# Mutations in a nanobody directed at a YopX domain protein

Target, a YopX protein domain-containing protein: MIPKFRYWSNALQKVADVIAINFIKNEVTILPESTGYIVPLNEEYLMQSTGLFDKNGTEIFEGDIIKMRFPMDRRFIGRFKVIKDPVSPRIGLLDESLTTEVYDLYNYMPDYYEVAGNVFEEVVG

Starting nanobody (VHH): DVQLVESGGGLVQPGGSLRLSCAASESISRTIFMAWYRQGPGEQRELVAVIDFAGLPSYADSVKGRFTISRDNAKNMVYLLMSNLRPEDTAVYYCNRFGGEPWGQGTQVTVSS

The predicted pose of the binder on its target:
Amino acid sequence: MIPKFRYWSNALQKVADVIAINFIKNEVTILPESTGYIVPLNEEYLMQSTGLFDKNGTEIFEGDIIKMRFPMDRRFIGRFKVIKDPVSPRIGLLDESLTTEVYDLYNYMPDYYEVAGNVFEEVVG
Amino acid sequence: DVQLVESGGGLVQPGGSLRLSCAASESISRTIFMAWYRQGPGEQRELVAVIDFAGLPSYADSVKGRFTISRDNAKNMVYLLMSNLRPEDTAVYYCNRFGGEPWGQGTQVTVSS
Repeated sequence: MIPKFRYWSNALQKVADVIAINFIKNEVTILPESTGYIVPLNEEYLMQSTGLFDKNGTEIFEGDIIKMRFPMDRRFIGRFKVIKDPVSPRIGLLDESLTTEVYDLYNYMPDYYEVAGNVFEEVVG
Repeated sequence: DVQLVESGGGLVQPGGSLRLSCAASESISRTIFMAWYRQGPGEQRELVAVIDFAGLPSYADSVKGRFTISRDNAKNMVYLLMSNLRPEDTAVYYCNRFGGEPWGQGTQVTVSS
């Protein structure tokens, strides 16, 4: 699978799709709307796709904020950041308000995930 | 693979109580939801109760107010306290990670006068 990325544009204050990475020049080409922009690559702003999707078919990326629905009612539990686990190569879910534990991200639960925002942007409820 | 062993089932009269236990072979501390399911004769397996990582439970309408799910992550245990049992609660009860596999053998609960 070819990796897929998004990038935080500090200048535009928005998350944009990555359409190219130039490793020789250390640059990234981002597409915030209809026009491509070339910026110097800052790896801290680069967010990789998990390859997983939420209940709306929205692809889940590193840095996303996930709401989860309680299985037998409409309650959401926590607000989880999608992060790389600091002690393993896995991407998982962290609710900093409740724990330091990184929970598993399961591909068999797409109906229970909803992307609600991203760590670089204000979360829209 | 996580091994899940259910126990605590048995024969009980209507109005009685039972406490089911589920022992997991691996840590459940990173598992967001643990659940109890049941399967009656000729029926499909149905979700009865779920509990999240923080201990917040939810129940099927048919058991709300009578069943209590709990989890002990330190002991890798999940429990189902069943009170005011009815004949329609007769089933094989299974513990599982919500939506996951594999399934254990389950524990039979029979409510009969």

The site combined strand residues (M68, I77, F80, Y103), a loop running from F70 to R75, and a stretch from D104 to the helical Y112. In the starting nanobody, R30, I32 and F53 lay around target E101, Y103 and D104, while F33, L47, V50, D52, L56, S58 and F98 gathered around target F70, P71 and M72.

All structures and binding effects described here were computed, and none is an experimental finding. Numbering is sequential along each chain and follows no antibody scheme. Mutations always refer to the nanobody, and each mutant was compared with the working design, the best obtained up to that point.

1. F53Y/Y59S was predicted to bind the target more tightly than the starting nanobody and became the working design. In CDR2, Y53 kept the ring contacts with target F80 and Y103, gave up L98 and formed a hydrogen bond to D95. Position 59 only grazed target M72 before and after, so the added hydroxyl at 53 was the likelier cause.

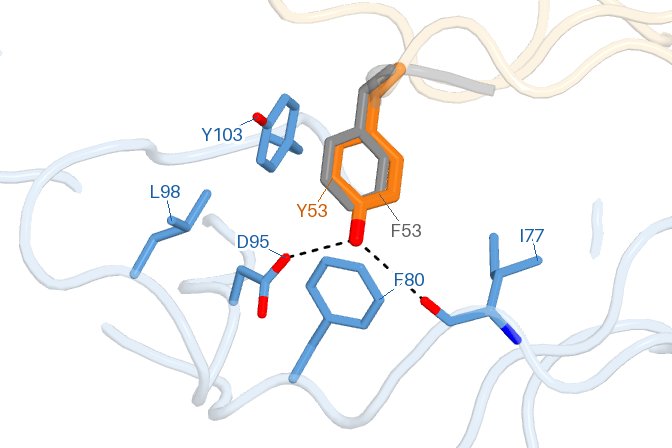
F53Y beside target I77, F80, D95, L98 and Y103, with the old side chain gray, the new one orange and target residues blue. Each close-up shows one of several predicted models, with close polar atoms joined by dashes; the description keeps to bonds found in a majority of the models.

2. F33L/S59K/G100R matched the working design in predicted binding and was not kept. In CDR1, L33 retained the hydrophobic contacts with target M68, F70, P71 and I77 but lost M109. In CDR3, R100 reached target Y106 and Y108 but also approached R90, where repulsion may have offset the gain. K59 remained peripheral.

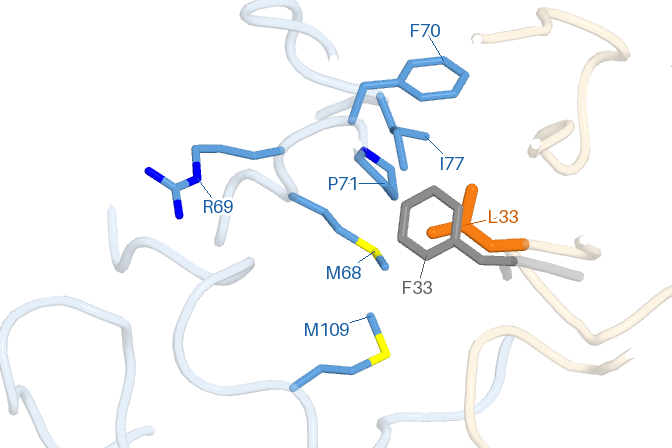
F33L with target M68, F70, P71, I77 and M109.

3. In the F33I/D52V mutant, modelled recognition of the target was essentially unchanged, and the working design stood. I33 lost target M68 and F70, while V52 kept the aspartate's contact with target F70 and added I77. Hydrophobic contact appeared to be redistributed without net benefit.

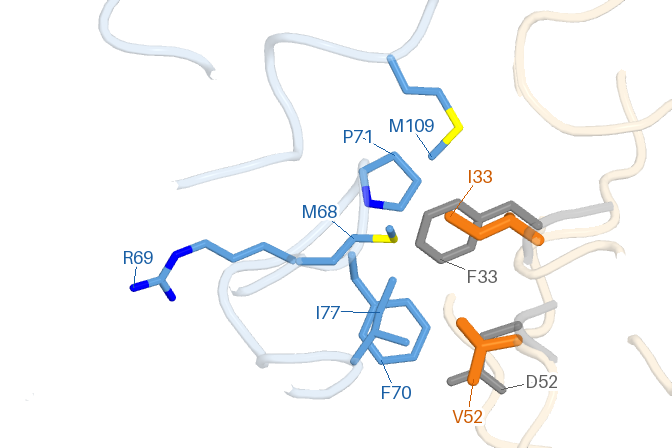
F33I/D52V with target M68, F70, P71, I77 and M109.

4. The computed hold of R30Q/P57E/S58T on the target was neither firmer nor looser, and the mutant was set aside. Q30 lost the salt bridge to target D85 but kept the main-chain hydrogen bond with D104 and bonded to R90, E101 and the V102 backbone. These polar contacts may have replaced the ion pair. T58 added contact with target M72, and E57 stayed marginal.

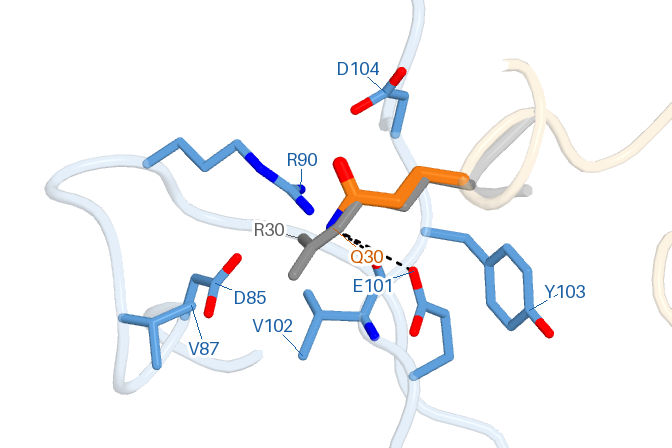
R30Q with target D85, R90, E101, V102 and D104.

5. I51P/S58V was expected to bind far more weakly and was discarded. No reliable bound arrangement emerged. S58 had rested on target F70, whereas I51 had made no consistent target contact. Proline removes a backbone hydrogen-bond donor and may have distorted the strand supporting CDR2, although an effect of V58 could not be excluded.

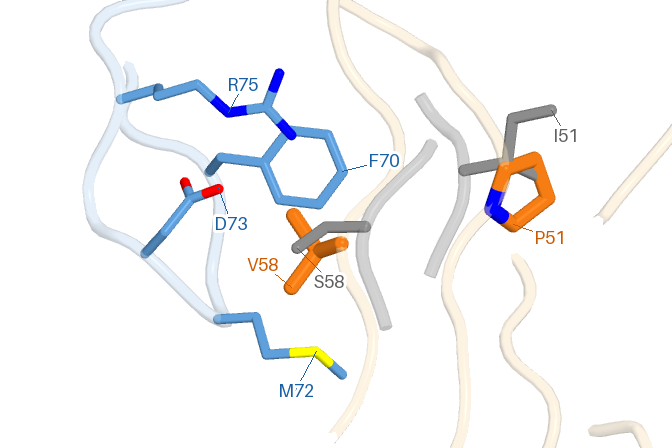
I51P/S58V laid onto the earlier design's pose, with target F70, M72, D73 and R75.

6. I32Y/F33V made the nanobody a far looser predicted partner, with no dependable placement, and was dropped. I32 had lain against target Y103, and F33 had spanned the hydrophobic patch around target F70. Tyrosine may have been too bulky at 32, or valine too short at 33, where leucine and isoleucine had been tolerated.

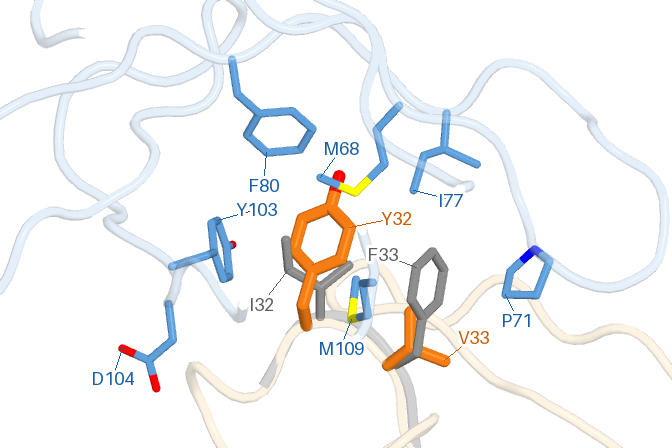
I32Y/F33V laid onto the earlier design's pose, with target M68, P71, I77, F80 and Y103.

7. R30I/V50W was predicted to bind more loosely and was not kept. I30 preserved the main-chain bond to target D104 but lost the D85 salt bridge, without the polar replacements glutamine had offered. V50 had touched target F70, P71 and M72, whereas W50 reached only F70. Nanobody F33, L47 and D52 also lost contacts with that loop, suggesting that the large indole held it away.

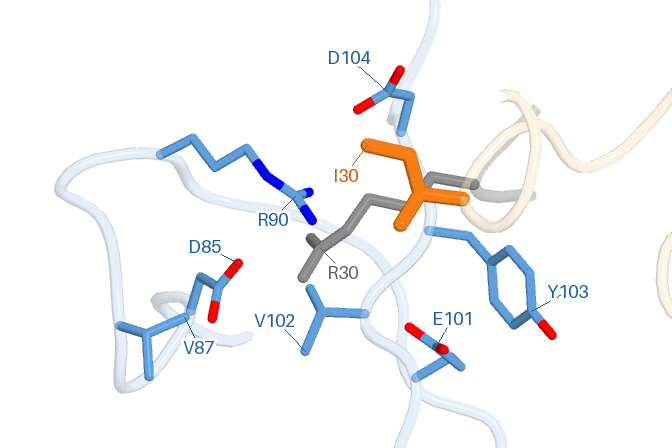
R30I with target D85, R90, E101 and D104.

8. S29G/S59V performed on a par with the working design in the predictions and did not replace it. Position 29 only brushed the target near Y103, as did position 59 near target M72. Both apparently lay too far toward the rim for these changes to matter.

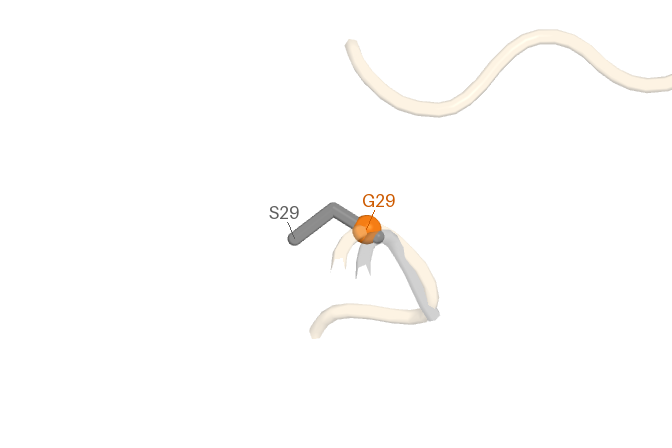
S29G, with no target residue near enough to be drawn.

9. In the Y53N/P57A/F98I mutant, predicted recognition was intact but no better, so the working design remained. N53 kept target Y103 but lost F80 and the hydrogen bond to D95. Meanwhile, the A57 backbone bonded to target R75, and I98 added target M109 to P71 and Y112. These gains may have masked a cost of removing the tyrosine.

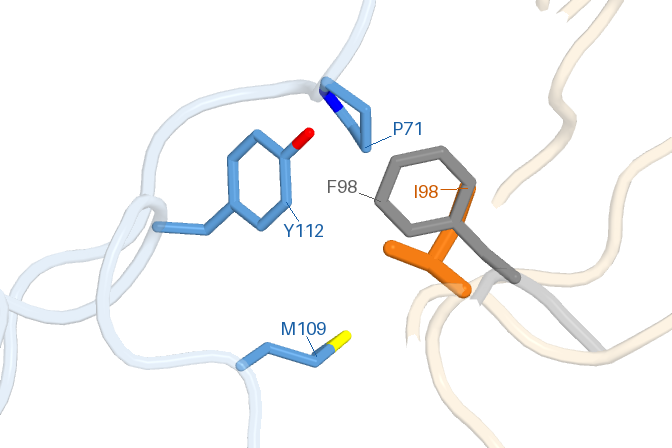
F98I with target P71, M109 and Y112.

10. The modelled hold of S58D/S59Y/F98M on the target was firmer, and it became the working design. Where S58 had touched only target F70, D58 also met M72 and D73 and hydrogen-bonded to their backbone. A carboxylate is a good acceptor for backbone amides, which plausibly outweighed the nearby negative charge of target D73. The restored Y59 stayed peripheral, and M98 kept target P71 and Y112. Position 58 was thus the likeliest contributor, though it was not tested alone.

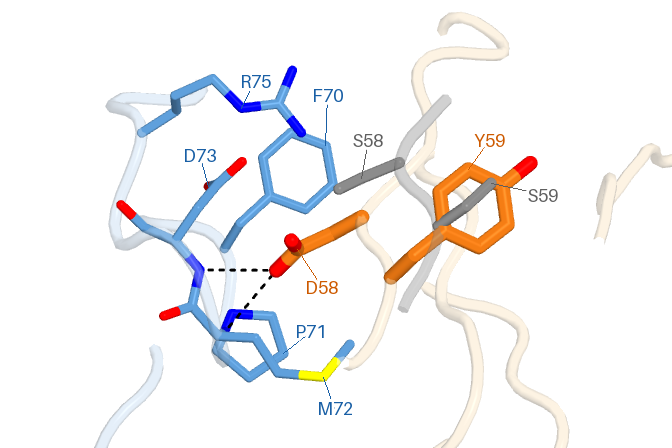
S58D/S59Y with target F70, P71, M72, D73 and R75.

11. I32D/Y53T/D58L was expected to bind much more weakly, could not be placed with confidence, and was discarded. The mutations put a charge where I32 had nestled against target M68, F80 and Y103, removed the ring that reached target I77, F80 and Y103, and eliminated the carboxylate at 58. Any of these could have contributed.

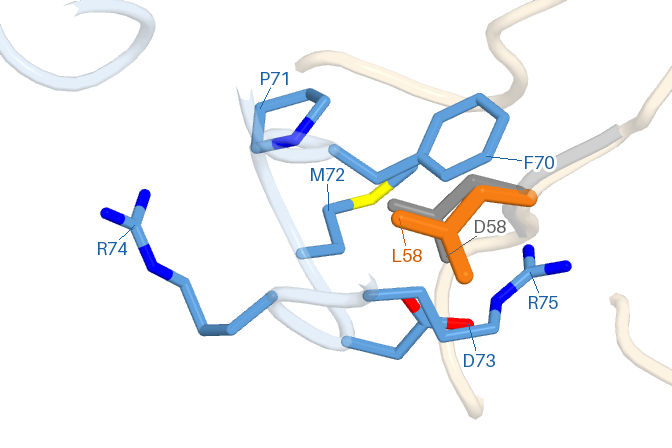
D58L laid onto the earlier design's pose, with the target loop from F70 to R75.

12. With R30P/I32E/Y53V, the nanobody was a much looser partner in the model and was not carried forward. Its bound position was uncertain. R30 had formed salt bridges with target D85 and D104 and a main-chain bond with D104, and proline has neither the charge nor an amide hydrogen. An acid at the hydrophobic position 32 and loss of the ring at 53 probably added to the cost.

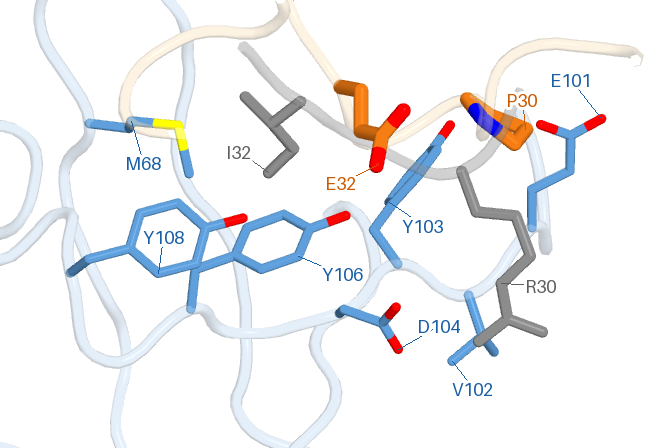
R30P/I32E with target M68, E101, V102, Y103 and D104.

13. T31I/F33L/D58E was predicted to bind more tightly and became the working design. The longer E58 preserved the hydrogen bonds to the backbone of target M72 and D73 and also reached P71. L33 kept target F70 and I77 and exchanged Y112 for M68 and M109, while I31 touched target Y106 more lightly than threonine had. A closer hydrophobic fit may explain the gain, but no single mutation could be credited.

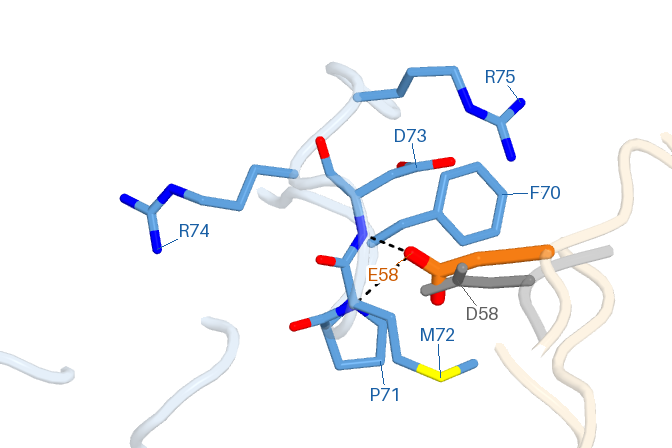
D58E with the target loop from F70 to R75.

14. D52F/E58S fell far short of the working design in predicted binding and was dropped. F52 extended from target F70 to I77 and F80. S58 hydrogen-bonded to target D73 but lost the bonds to the loop backbone and the packing against P71 and M72. The added hydrophobic contact evidently did not compensate, and the ring at 52 may itself have been a poor fit.

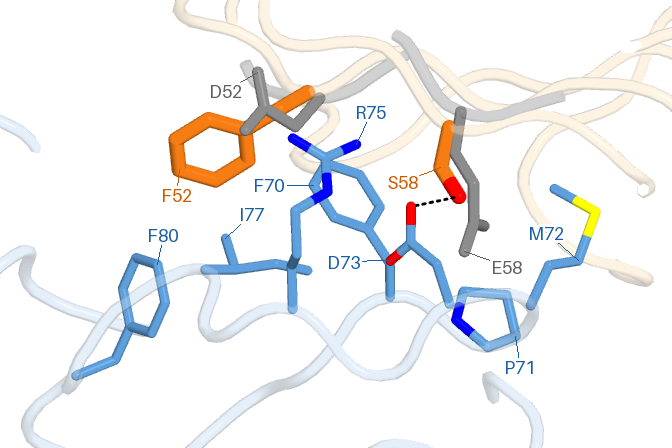
D52F/E58S with target F70, P71, M72, D73, I77 and F80.

15. In the S29L/I32F/M98W mutant, computed recognition was far poorer, and the working design stood. L29 gained target E101, F32 added target I77, and W98 kept methionine's partners. However, nanobody R30 lost its salt bridges to target D85 and D104 and its bond to the V102 backbone. The larger side chains may have shifted CDR1 away from these polar partners.

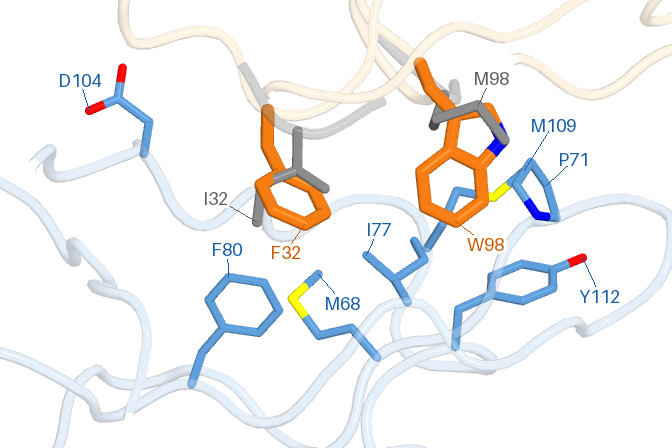
I32F/M98W with target M68, P71, I77, F80, M109 and Y112.

16. The predicted hold of R30H/I31V/D52Q was about equal to that of the working design, which was retained. H30 lost the salt bridges but hydrogen-bonded to target D104 and kept the main-chain bond there. V31 stayed marginal, and Q52 still lay against target F70. As with Q30, a hydrogen-bonding side chain seemed able to stand in for arginine.

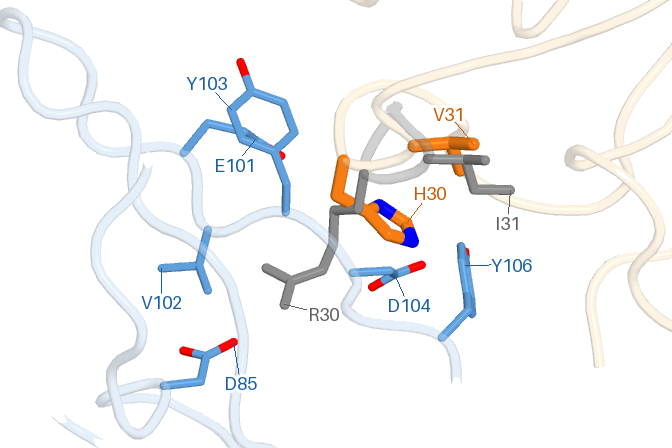
R30H/I31V with target D85, V102, Y103, D104 and Y106.

17. S29W/Y53L/E58H was expected to bind far more weakly and was discarded, with no trustworthy complex obtained. Leucine could not reproduce the hydrogen bond from Y53 to target D95, and histidine lacked the carboxylate that had engaged the backbone of target M72 and D73. These losses were plausible causes, as was the new bulk at 29.

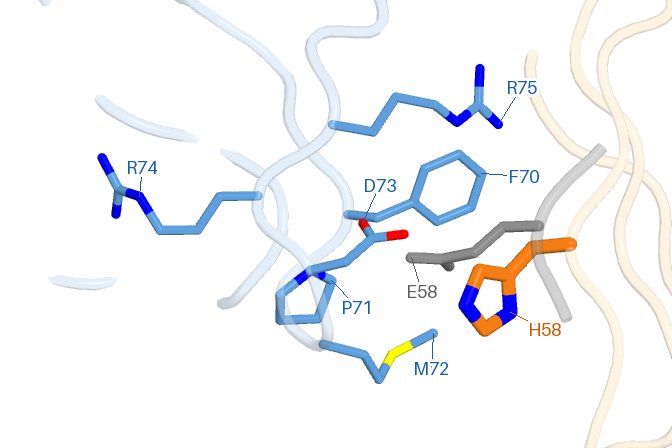
E58H with the target loop from F70 to R75.

18. D52S/E58D left the nanobody an essentially unchanged partner in the model and was not adopted. S52 still touched target F70, and D58 kept the bonds to the backbone of target M72 and D73 while losing P71. This suggested that the acidic group at 58 mattered more than side-chain length.

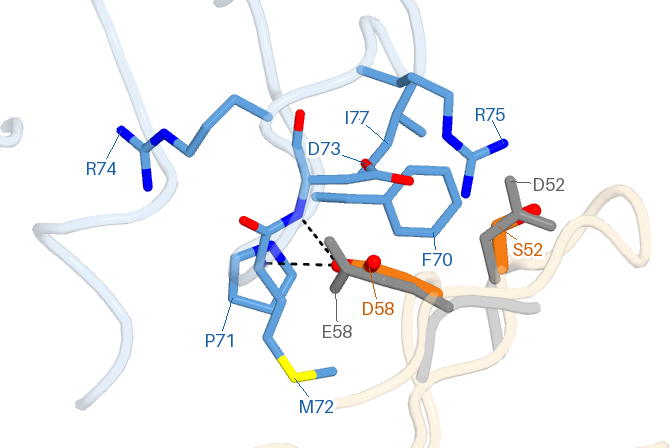
D52S/E58D with target F70, P71, M72, D73 and I77.

19. Y53F/E58S/M98F was predicted to bind more loosely and was not kept. Each mutation restored a starting residue. F53 and F98 maintained the hydrophobic contacts, but F53 lost the bond to target D95, S58 lost those to the target loop backbone, and nanobody R97 lost contacts with target Y108. The decline was consistent with hydrogen bonds adding to what packing alone provided.

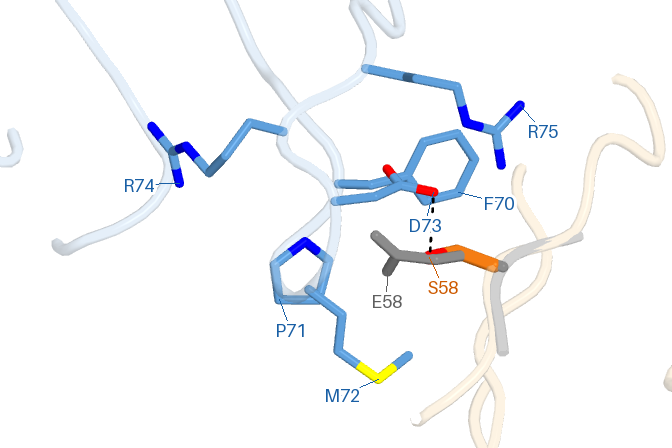
E58S with the target loop from F70 to R75.

The best design overall was mutant 13: DVQLVESGGGLVQPGGSLRLSCAASESISRIILMAWYRQGPGEQRELVAVIDYAGLPEYADSVKGRFTISRDNAKNMVYLLMSNLRPEDTAVYYCNRMGGEPWGQGTQVTVSS

It carried T31I/F33L/F53Y/S58E/F98M and was predicted to bind far better than the starting nanobody. Its interface was modelled with moderate confidence.

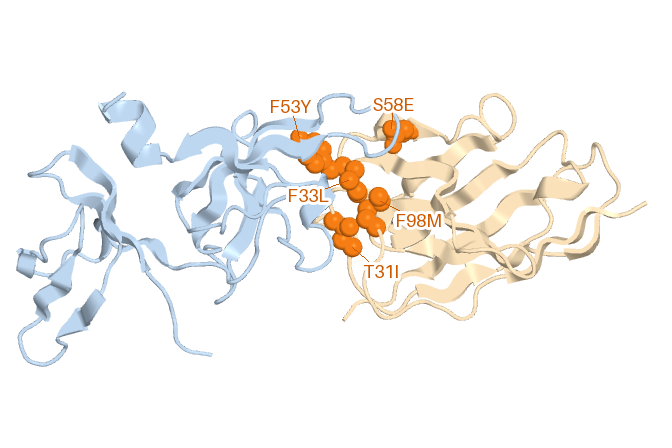
The final complex, with the target pale blue, the nanobody pale orange and side chains that differ from the start as orange spheres.

The predictions favored a closely fitted hydrophobic center bordered by hydrogen bonds, although mutations always came in groups and individual preferences remain inferences. Nanobody I32, L33, L47, V50 and M98 covered the nonpolar surface formed by target M68, F70, P71, M72, I77, F80, Y103, M109 and Y112. Positions 33 and 98 also accepted phenylalanine or isoleucine. At the border, the favored residues were glutamate or aspartate at 58 for the backbone of target M72 and D73, tyrosine at 53 for target F80, Y103 and D95, and arginine, glutamine or histidine at 30 beside target D104. Positions 31, 57 and 59 were permissive, and 52 accepted several small or medium side chains.

The predictions argued against acidic or aromatic residues at 32, proline at 30 or 51, and removal of the acid at 58. They also disfavored mutants carrying tryptophan at 29, 50 or 98 or phenylalanine at 52, even when the mutant gained hydrophobic contacts.